# Antibody edits against a Pyrobaculum nucleotidyltransferase domain

The target is a polymerase beta nucleotidyltransferase domain-containing protein from Pyrobaculum aerophilum.

Target sequence: MSLVEKLRQVDWGAVGARLVILHGSALWKASPRDIDLVIYTDRDVEEVMLNAMEAVENVAGLPADVYAFGDVNEINCVLFLQAVANGVLIYNDLKGREVLIRAINVCNDYIIMREKVEFTKKFIKGVLRRVTQ

Starting antibody Fv, with heavy and light chains each numbered sequentially: VH: EVQLQESGPSLVKPSQTLSLTCSVTGDSISLDQWSWIRKFPGNKLEYMGYIVFFGFTFYHPSLKSRISITRDTSKNQHYLQLSSVTTEDTATYYCANNFGDYWGEGTLVTVSA VL: DIVLTQSPATLSVTPGDSVSLSCRASQSVGNRLHWYQQKSHESPRLLIKYTSYRASGIPSRFSGSGSGTDFTLSINSVETEDFGMYFCQQNYGLIYTFGGGTKLEIK

Structure prediction before any mutation:
């Protein structure tokens, strides 16, 4: 039974998760040391993280490295978007799907804004070099 | 065991829309992300874009106004549409999974008046 | 987007030679740099994933190294079946890109 199949057997609703994404080295490394998850929950984040870690060890025999969030506006966007692009969806309910869509939109806006700031910095630096020569 | 096969026209006229289908067979239960890549004359590869779960797409910026990647999970198929083609879109088109483990055989599409 | 610059563009060698192919990124991509081989009339084949991990079925004469912006694919004792195109590819950004390729050809 594959890792993905094992993880999909977990009752994630009972864990308290509303969205679960598998990512990281477990997807491409022959002998991963741990299992990386991104989890959305509207319950206590620390409690859900502990529940998820226990559930993963029970079905896969490996420790879990869980990134959990409850507020889309405080999300680690680089980690989240990489998990979406390179990960496997394990579980979602209706609210989890809604949050996923909103988080992608929020994080895309953040990345676009960051790129515009970086371009402006490079342009200003080039102008300053020309003026001071 | 997973197999991918591109299909579609081999000749398209300038200004038309290029439409290709990727058909997936075999056990793909853990494969949620599908890519389109093309190889130009002169051996240059371009990662055109990809589709992930729930239909979200990420496209190369140079193609963003012309490209559409969609899926039909009931047919186990993914589609590429590239509008307003020019002769510079002549290439061999591949579908693949995002992990790079599975590739179609490729299909040559020539854009010519 | 992240530009990957491969060098040399062409590398002419004799079977048995050991070679190194370079890939330089316009910004750090961490370890998210992958190598593909493409022979004539074939689809690309994944060789090395995440800088240094050989894909399934890839001979041990292929190895990868590097980090950040500078990456190397090494082929120890080139065999006749190794001639063809080699591409690096990054998935650090959401917009994946390929390098321009290195052609490995018989001298």
């Amino acid at each position: 039974m594959s890792l993905v199949e094992k993880l999909r057997q977990v009752d994630w609703g009972a864990v308290g998760a509303r969205l679960v994404i598998l990512h990281g080295s477990a997807l491409w490394k022959a002998s991963p040391r741990d299992i990386d998850l991104v989890i959305y929950t509207d319950r206590d984040v620390e409690e859900v993280m502990l529940n998820a870690m226990e559930a993963v060890e029970n079905v896969a025999g490996l420790p879990a490295d869980v990134y959990a969030f409850g507020d889309v506006n405080e999300i680690n966007c680089v980690l989240f978007l990489q998990a979406v692009a390179n990960g496997v969806l394990i579980y979602n309910d209706l609210k989890g799907r809604e949050v996923l869509i909103r988080a992608i939109n929020v994080c895309n806006d953040y990345i676009i804004m960051r790129e515009k700031v970086e371009f402006t910095k490079k342009f200003i630096k080039g102008v300053l070099r020309r003026v001071t020569q | 065991e997973v197999q991918l096969q591109e299909s579609g026209p081999s000749l398209v006229k300038p200004s038309q829309t290029l439409s290709l289908t990727c058909s997936v067979t075999g056990d793909s239960i853990s494969l949620d992300q599908w890519s389109w890549i093309r190889k130009f004359p002169g051996n240059k590869l371009e990662y055109m874009g990809y589709i992930v779960f729930f239909g979200f797409t990420f496209y190369h910026p140079s193609l963003k106004s012309r490209i559409s990647i969609t899926r039909d999970t009931s047919k186990n198929q993914h589609y590429l549409q590239l509008s307003s083609v020019t002769t510079e879109d002549t290439a061999t088109y591949y579908c693949a999974n995002n992990f790079g483990d599975y590739w179609g055989e490729g299909t040559l599409v020539t854009v010519s008046a | 987007d992240i530009v990957l610059t491969q060098s040399p563009a062409t590398l002419s060698v004799t079977p048995g030679d050991s070679v190194s192919l370079s890939c330089r990124a316009s910004q750090s991509v961490g370890n998210r740099l992958h190598w593909y081989q493409q022979k004539s009339h074939e689809s690309p084949r994944l060789l090395i994933k995440y800088t240094s991990y050989r894909a399934s079925g890839i001979p041990s004469r292929f190895s990868g190294s590097g980090s950040g912006t500078d990456f190397t694919l090494s082929i120890n004792s080139v065999e006749t079946e190794d001639f063809g195109m080699y591409f690096c590819q990054q998935n650090y950004g959401l917009i994946y890109t390929f390098g321009g390729g290195t052609k490995l050809e018989i001298k």

All structures and binding changes here come from computational modelling, not measurement.

## Heavy Asn98Gln

Is this candidate predicted to bind more or less avidly than the reference, initially the starting design?

Result: About equally, so the reference stays. In CDR-H3, Asn98 only grazes target Ala85, while the longer Gln hydrogen-bonds to its backbone. Heavy Phe99 loses contact with target Asn86, possibly offsetting the gain.

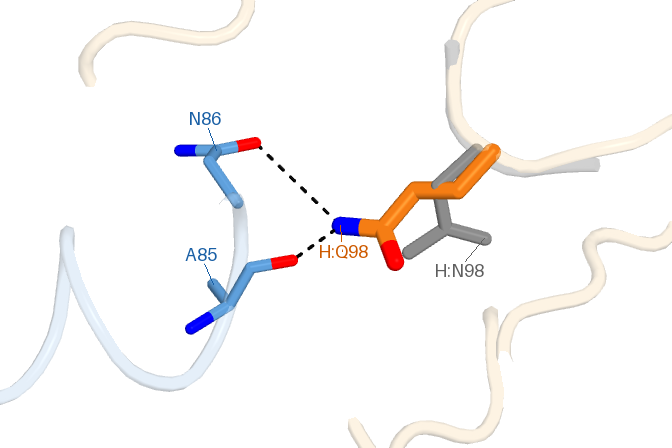
Heavy Asn98Gln near target Ala85 and Asn86, with the old side chain gray, the new one orange and target residues blue. Throughout, dashed lines are the polar contacts of just the one model drawn; a bond that most other predictions lack is treated as absent in the text.

## Heavy Asp32Glu, Phe53Ile, Asn98Gln; light Tyr50Trp

Would you classify this candidate as affinity-enhancing, affinity-reducing or neutral?

Result: Strongly affinity-reducing in the model, and not kept. No reliable binding arrangement emerges. In the reference, heavy Phe53 in CDR-H2 rests against hydrophobic target Val84, Leu89 and Leu100, and light Tyr50 against target Trp28. Reshaping either contact could hurt, but neither is tested alone here.

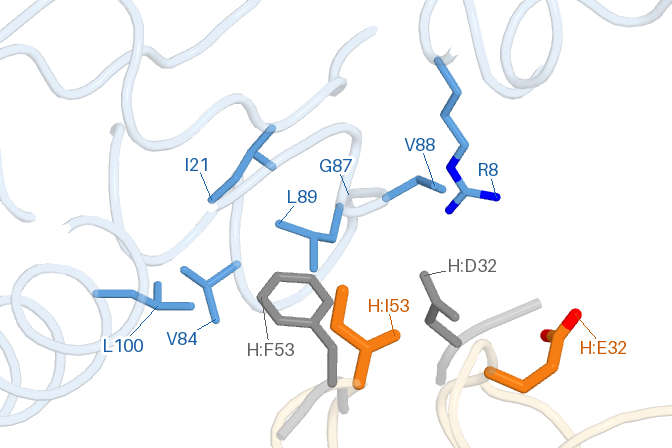
Heavy Phe53Ile and Asp32Glu near target Arg8, Val84, Leu89 and Leu100.

## Light Lys49Arg

How would this edit change engagement with the target?

Result: Predicted engagement strengthens, making this the reference. At this framework position, Arg gives up Lys's hydrogen bond to the backbone of target Trp28 but still lies against that residue. Its flat, charged tip may suit the aromatic ring. Heavy Gln33, Val52 and Asn98 also gain contacts along target Val84 to Asn86, suggesting a better overall fit.

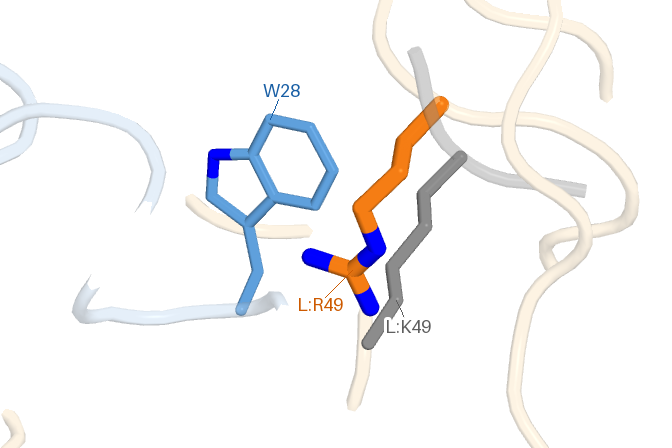
Light Lys49Arg beside target Trp28.

## Heavy Phe53Tyr; light Arg32Leu, Arg49Met, Tyr50Trp

Does this candidate bind more or less avidly than the reference?

Result: Far less avidly, by prediction, so it is dropped. The model cannot place it with confidence. Tyr53 brings a hydroxyl to a hydrophobic patch, Leu32 cannot form Arg's hydrogen bond to target Gln82, and the other edits alter two partners of target Trp28. Any of these could contribute.

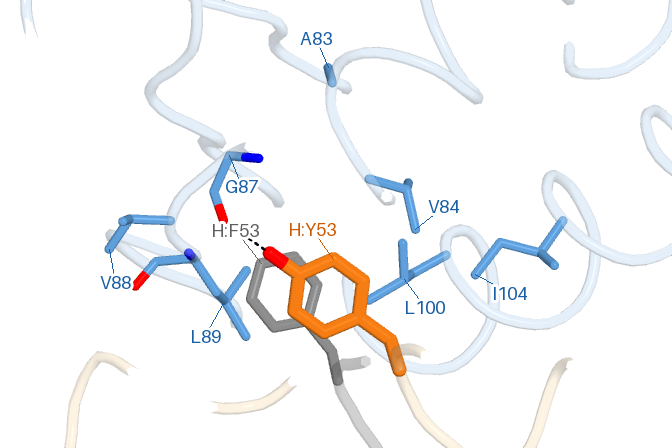
Heavy Phe53Tyr near target Val84, Leu89 and Leu100.

## Light Tyr92Phe

Is this edit affinity-enhancing, affinity-reducing or neutral?

Result: Neutral in the model, and not adopted. This CDR-L3 residue hydrogen-bonds to target Gln82 through its backbone both before and after, so the hydroxyl appears dispensable.

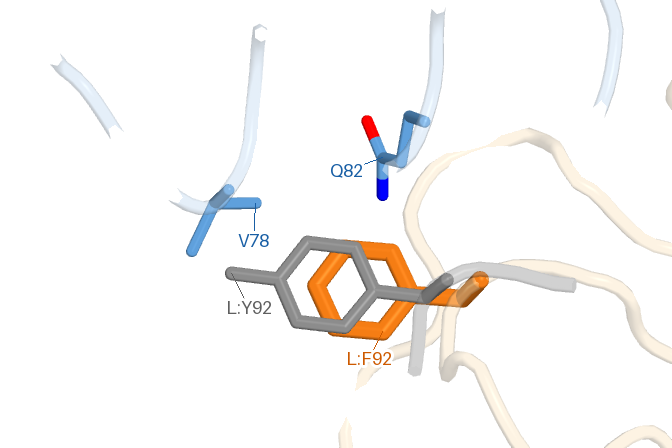
Light Tyr92Phe near target Val78 and Gln82.

## Heavy Ser30Ala, Phe53Leu, Phe58Arg; light Tyr92Phe

What would these edits do to engagement?

Result: Predicted engagement weakens greatly, and the reference stays. No dependable complex is found. Heavy Ser30 and Phe58 only brush the target in the reference, and light Tyr92Phe is neutral alone. That makes the loss of heavy Phe53's ring a suspect, though not a proven cause.

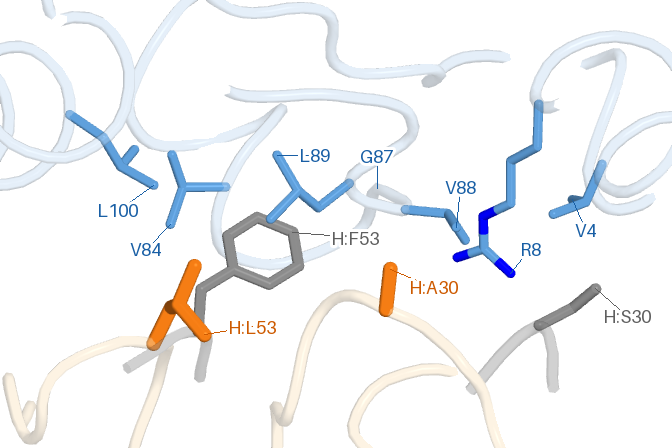
Heavy Phe53Leu and Ser30Ala near target Val4, Val84, Leu89 and Leu100.

## Heavy Phe53Val; light Arg49Lys

Would you expect more or less avid binding?

Result: Far less avid binding is predicted, and the pair is discarded. Restoring light Lys49 makes this the starting design plus heavy Phe53Val. The start has a defined interface and this candidate has no trustworthy one, which implicates Val53. Hydrophobicity alone seems insufficient here.

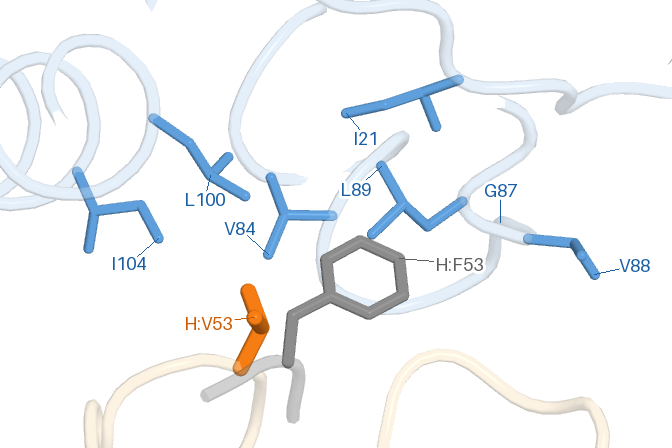
Heavy Phe53Val near target Ile21, Val84, Leu89 and Leu100.

## Light Arg32Thr

How would you classify this edit's effect on affinity?

Result: Computed to be neutral, leaving the reference unchanged. Arg32 in CDR-L1 lies against target Gln82 and hydrogen-bonds to it, whereas the short Thr hardly reaches it. That contact apparently contributes little.

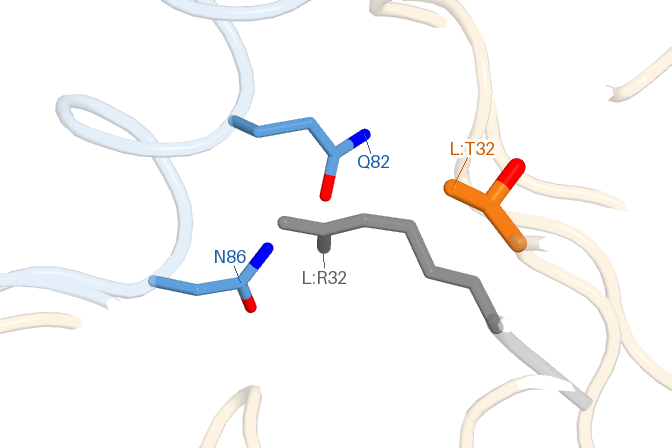
Light Arg32Thr near target Gln82 and Asn86.

## Heavy Tyr50Pro

How would engagement respond to this edit?

Result: It weakens sharply in the model, and the edit is dropped. Tyr50 in CDR-H2 covers target Ala85, while the Pro candidate has no reliable placement. Proline removes the ring and restricts the backbone, so it may also distort the binding loop.

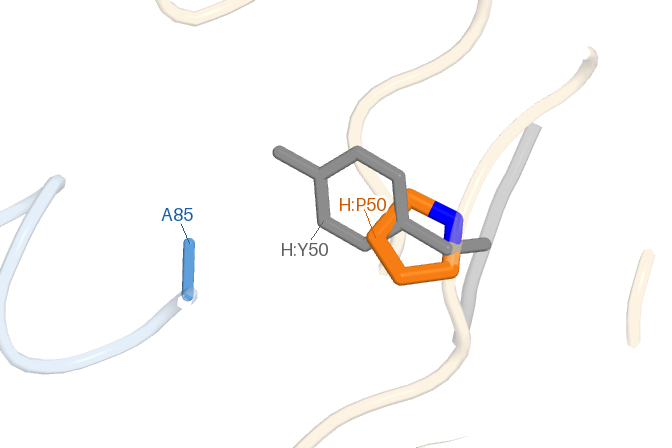
Heavy Tyr50Pro beside target Ala85.

## Heavy Asn98Arg; light Arg32Phe, Arg49Lys, Tyr92Ser

Is this candidate a more or less avid binder than the reference?

Result: Predicted to be far less avid, and not kept. Its position on the target is uncertain. Bulky, charged Arg98 may fit poorly where Asn hydrogen-bonds to the backbone of target Ala85. The candidate also gives up the favorable light Arg49 and alters both partners of target Gln82, so the cause is unresolved.

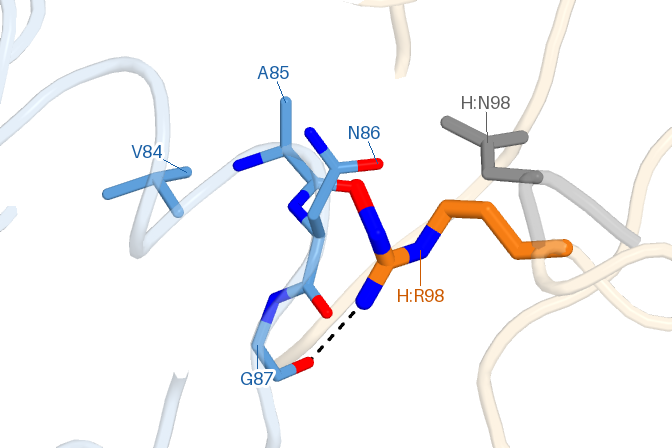
Heavy Asn98Arg near target Val84, Ala85, Asn86 and Gly87.

## Light Arg32Asn, Tyr50Asp

Is this pair affinity-enhancing, affinity-reducing or neutral?

Result: Affinity-reducing by prediction, so the reference stays. Asn32 still touches target Gln82 but loses the hydrogen bond, and Asp50 in CDR-L2 puts a negative charge against target Trp28. The light chain gains contacts elsewhere, while heavy Asp32, Gln33 and Phe99 lose some with target Leu89 and Asn86. This shift may be costly.

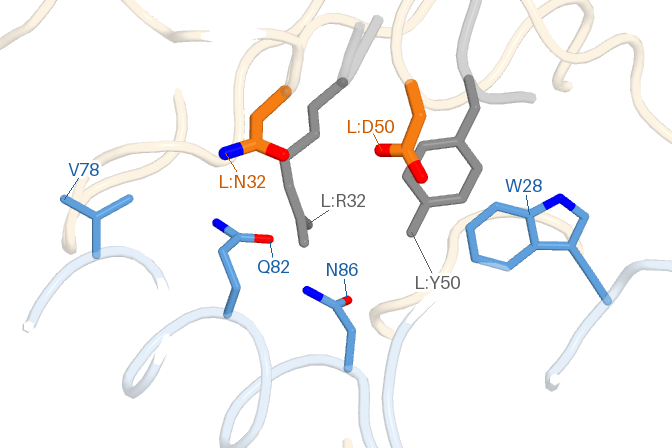
Light Arg32Asn and Tyr50Asp near target Trp28 and Gln82.

## Heavy Phe53Ala

What does this edit do to engagement?

Result: Modelled engagement weakens, and Phe stays. Its ring spans target Ile21, Val84, Leu89 and Leu100, whereas Ala makes no lasting contact. Heavy Asp32 also loses its hydrogen bond to the backbone of target Leu89. The ring evidently matters, though the contacts do not explain why Ala costs less than Val.

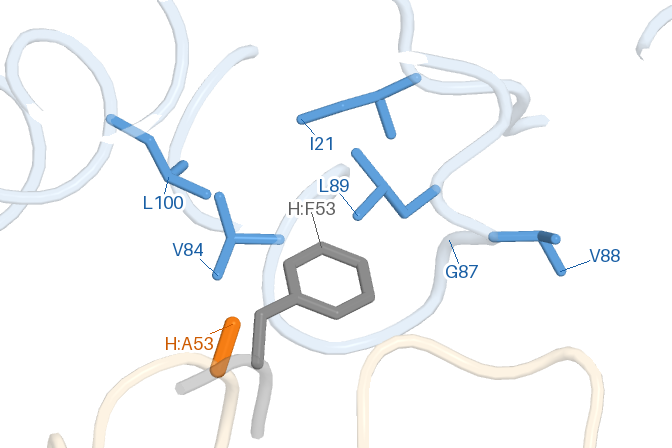
Heavy Phe53Ala near target Ile21, Val84, Leu89 and Leu100.

## Heavy Phe54Glu; light Tyr96Arg

Would this candidate bind more or less avidly?

Result: More avidly in the model, and it becomes the reference. Glu54 in CDR-H2 keeps Phe's contacts with target Leu89, Arg97 and Leu100, adding a salt bridge to Arg97 and a hydrogen bond to target Asn92. Arg96 in CDR-L3 keeps the hydrogen bond to target Asn86 and adds one to the backbone of Ala85. Both plausibly satisfy polar groups bordering the hydrophobic patch, but their shares cannot be separated.

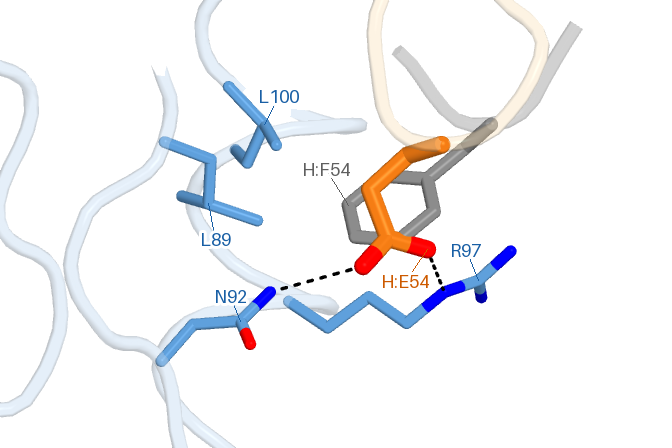
Heavy Phe54Glu near target Leu89, Asn92, Arg97 and Leu100.

## Heavy Asn98Gln; light Arg32Phe, Tyr50Ser, Leu94Val

How would you classify this candidate's effect on affinity?

Result: Predicted to be affinity-enhancing, so all four edits enter the reference. Heavy Asn98 has by now no stable target contact, while Gln reaches the backbone of target Asn86 and Gly87 with hydrogen bonds. Light Phe32 trades a hydrogen bond for packing against target Gln82. The smaller light Ser50 and Val94 still touch target Trp28 and Leu81, respectively. Gln98's reach may help, but it was neutral alone earlier, and no single edit can take the credit.

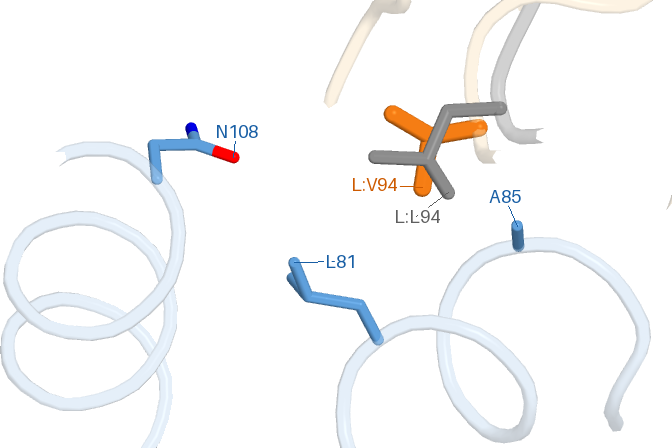
Light Leu94Val near target Leu81, Ala85 and Asn108.

## Heavy Tyr50Glu; light Arg49Thr, Tyr92Ser, Arg96Ile

How would these edits change engagement?

Result: Predicted engagement falls steeply, and they are discarded. No convincing complex emerges. Heavy Glu50 puts a charge where a ring covered target Ala85, and light Ile96 cannot make Arg's hydrogen bonds. Light Thr49 and Ser92 shorten the side chains that met target Trp28 and Val78. Several losses may add up.

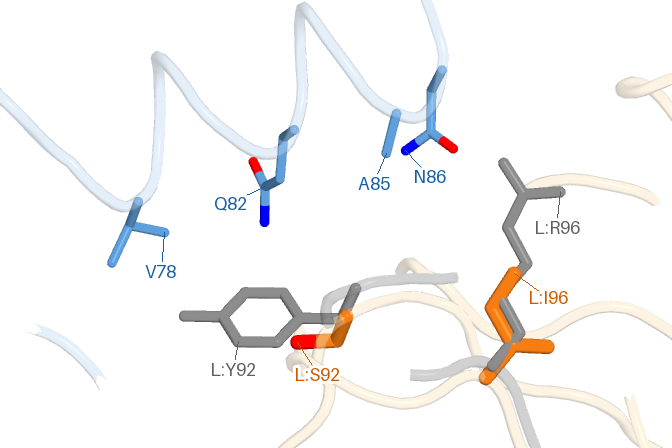
Light Tyr92Ser and Arg96Ile, laid onto the reference's pose, near target Val78, Gln82, Ala85 and Asn86.

## The final design

The best design carries heavy Phe54Glu and Asn98Gln with light Arg32Phe, Lys49Arg, Tyr50Ser, Leu94Val and Tyr96Arg. It is predicted to bind far better than the start, with a confidently modelled interface.

Final sequence: VH: EVQLQESGPSLVKPSQTLSLTCSVTGDSISLDQWSWIRKFPGNKLEYMGYIVFEGFTFYHPSLKSRISITRDTSKNQHYLQLSSVTTEDTATYYCANQFGDYWGEGTLVTVSA VL: DIVLTQSPATLSVTPGDSVSLSCRASQSVGNFLHWYQQKSHESPRLLIRSTSYRASGIPSRFSGSGSGTDFTLSINSVETEDFGMYFCQQNYGVIRTFGGGTKLEIK

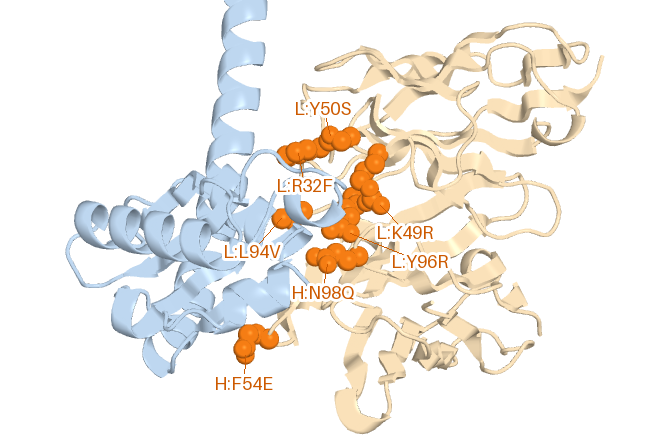
The final complex, with the target pale blue, the binder pale orange and side chains that differ from the start as orange spheres.

## What this target wants from a binder

The predictions favor aromatic cover for the target's hydrophobic surface: heavy Phe53 over Ile21, Val84, Leu89 and Leu100, and heavy Tyr50 over Ala85. Heavy Phe56, never edited, extends that cover to target Ile101 and Ile104.

Around this patch, they favor polar side chains with enough reach, although these gains come in combinations. Acidic heavy Glu54 meets target Arg97 and Asn92, while heavy Gln98 and light Arg96 hydrogen-bond along target Ala85 to Gly87. At target Trp28, light Arg49 is preferred to Lys.

Light position 32 is more permissive, and light 92 accepts Phe as well as Tyr. The predictions argue against replacing heavy Phe53 or Tyr50 and, less conclusively, against Trp or Asp at light 50 and Ser at light 92.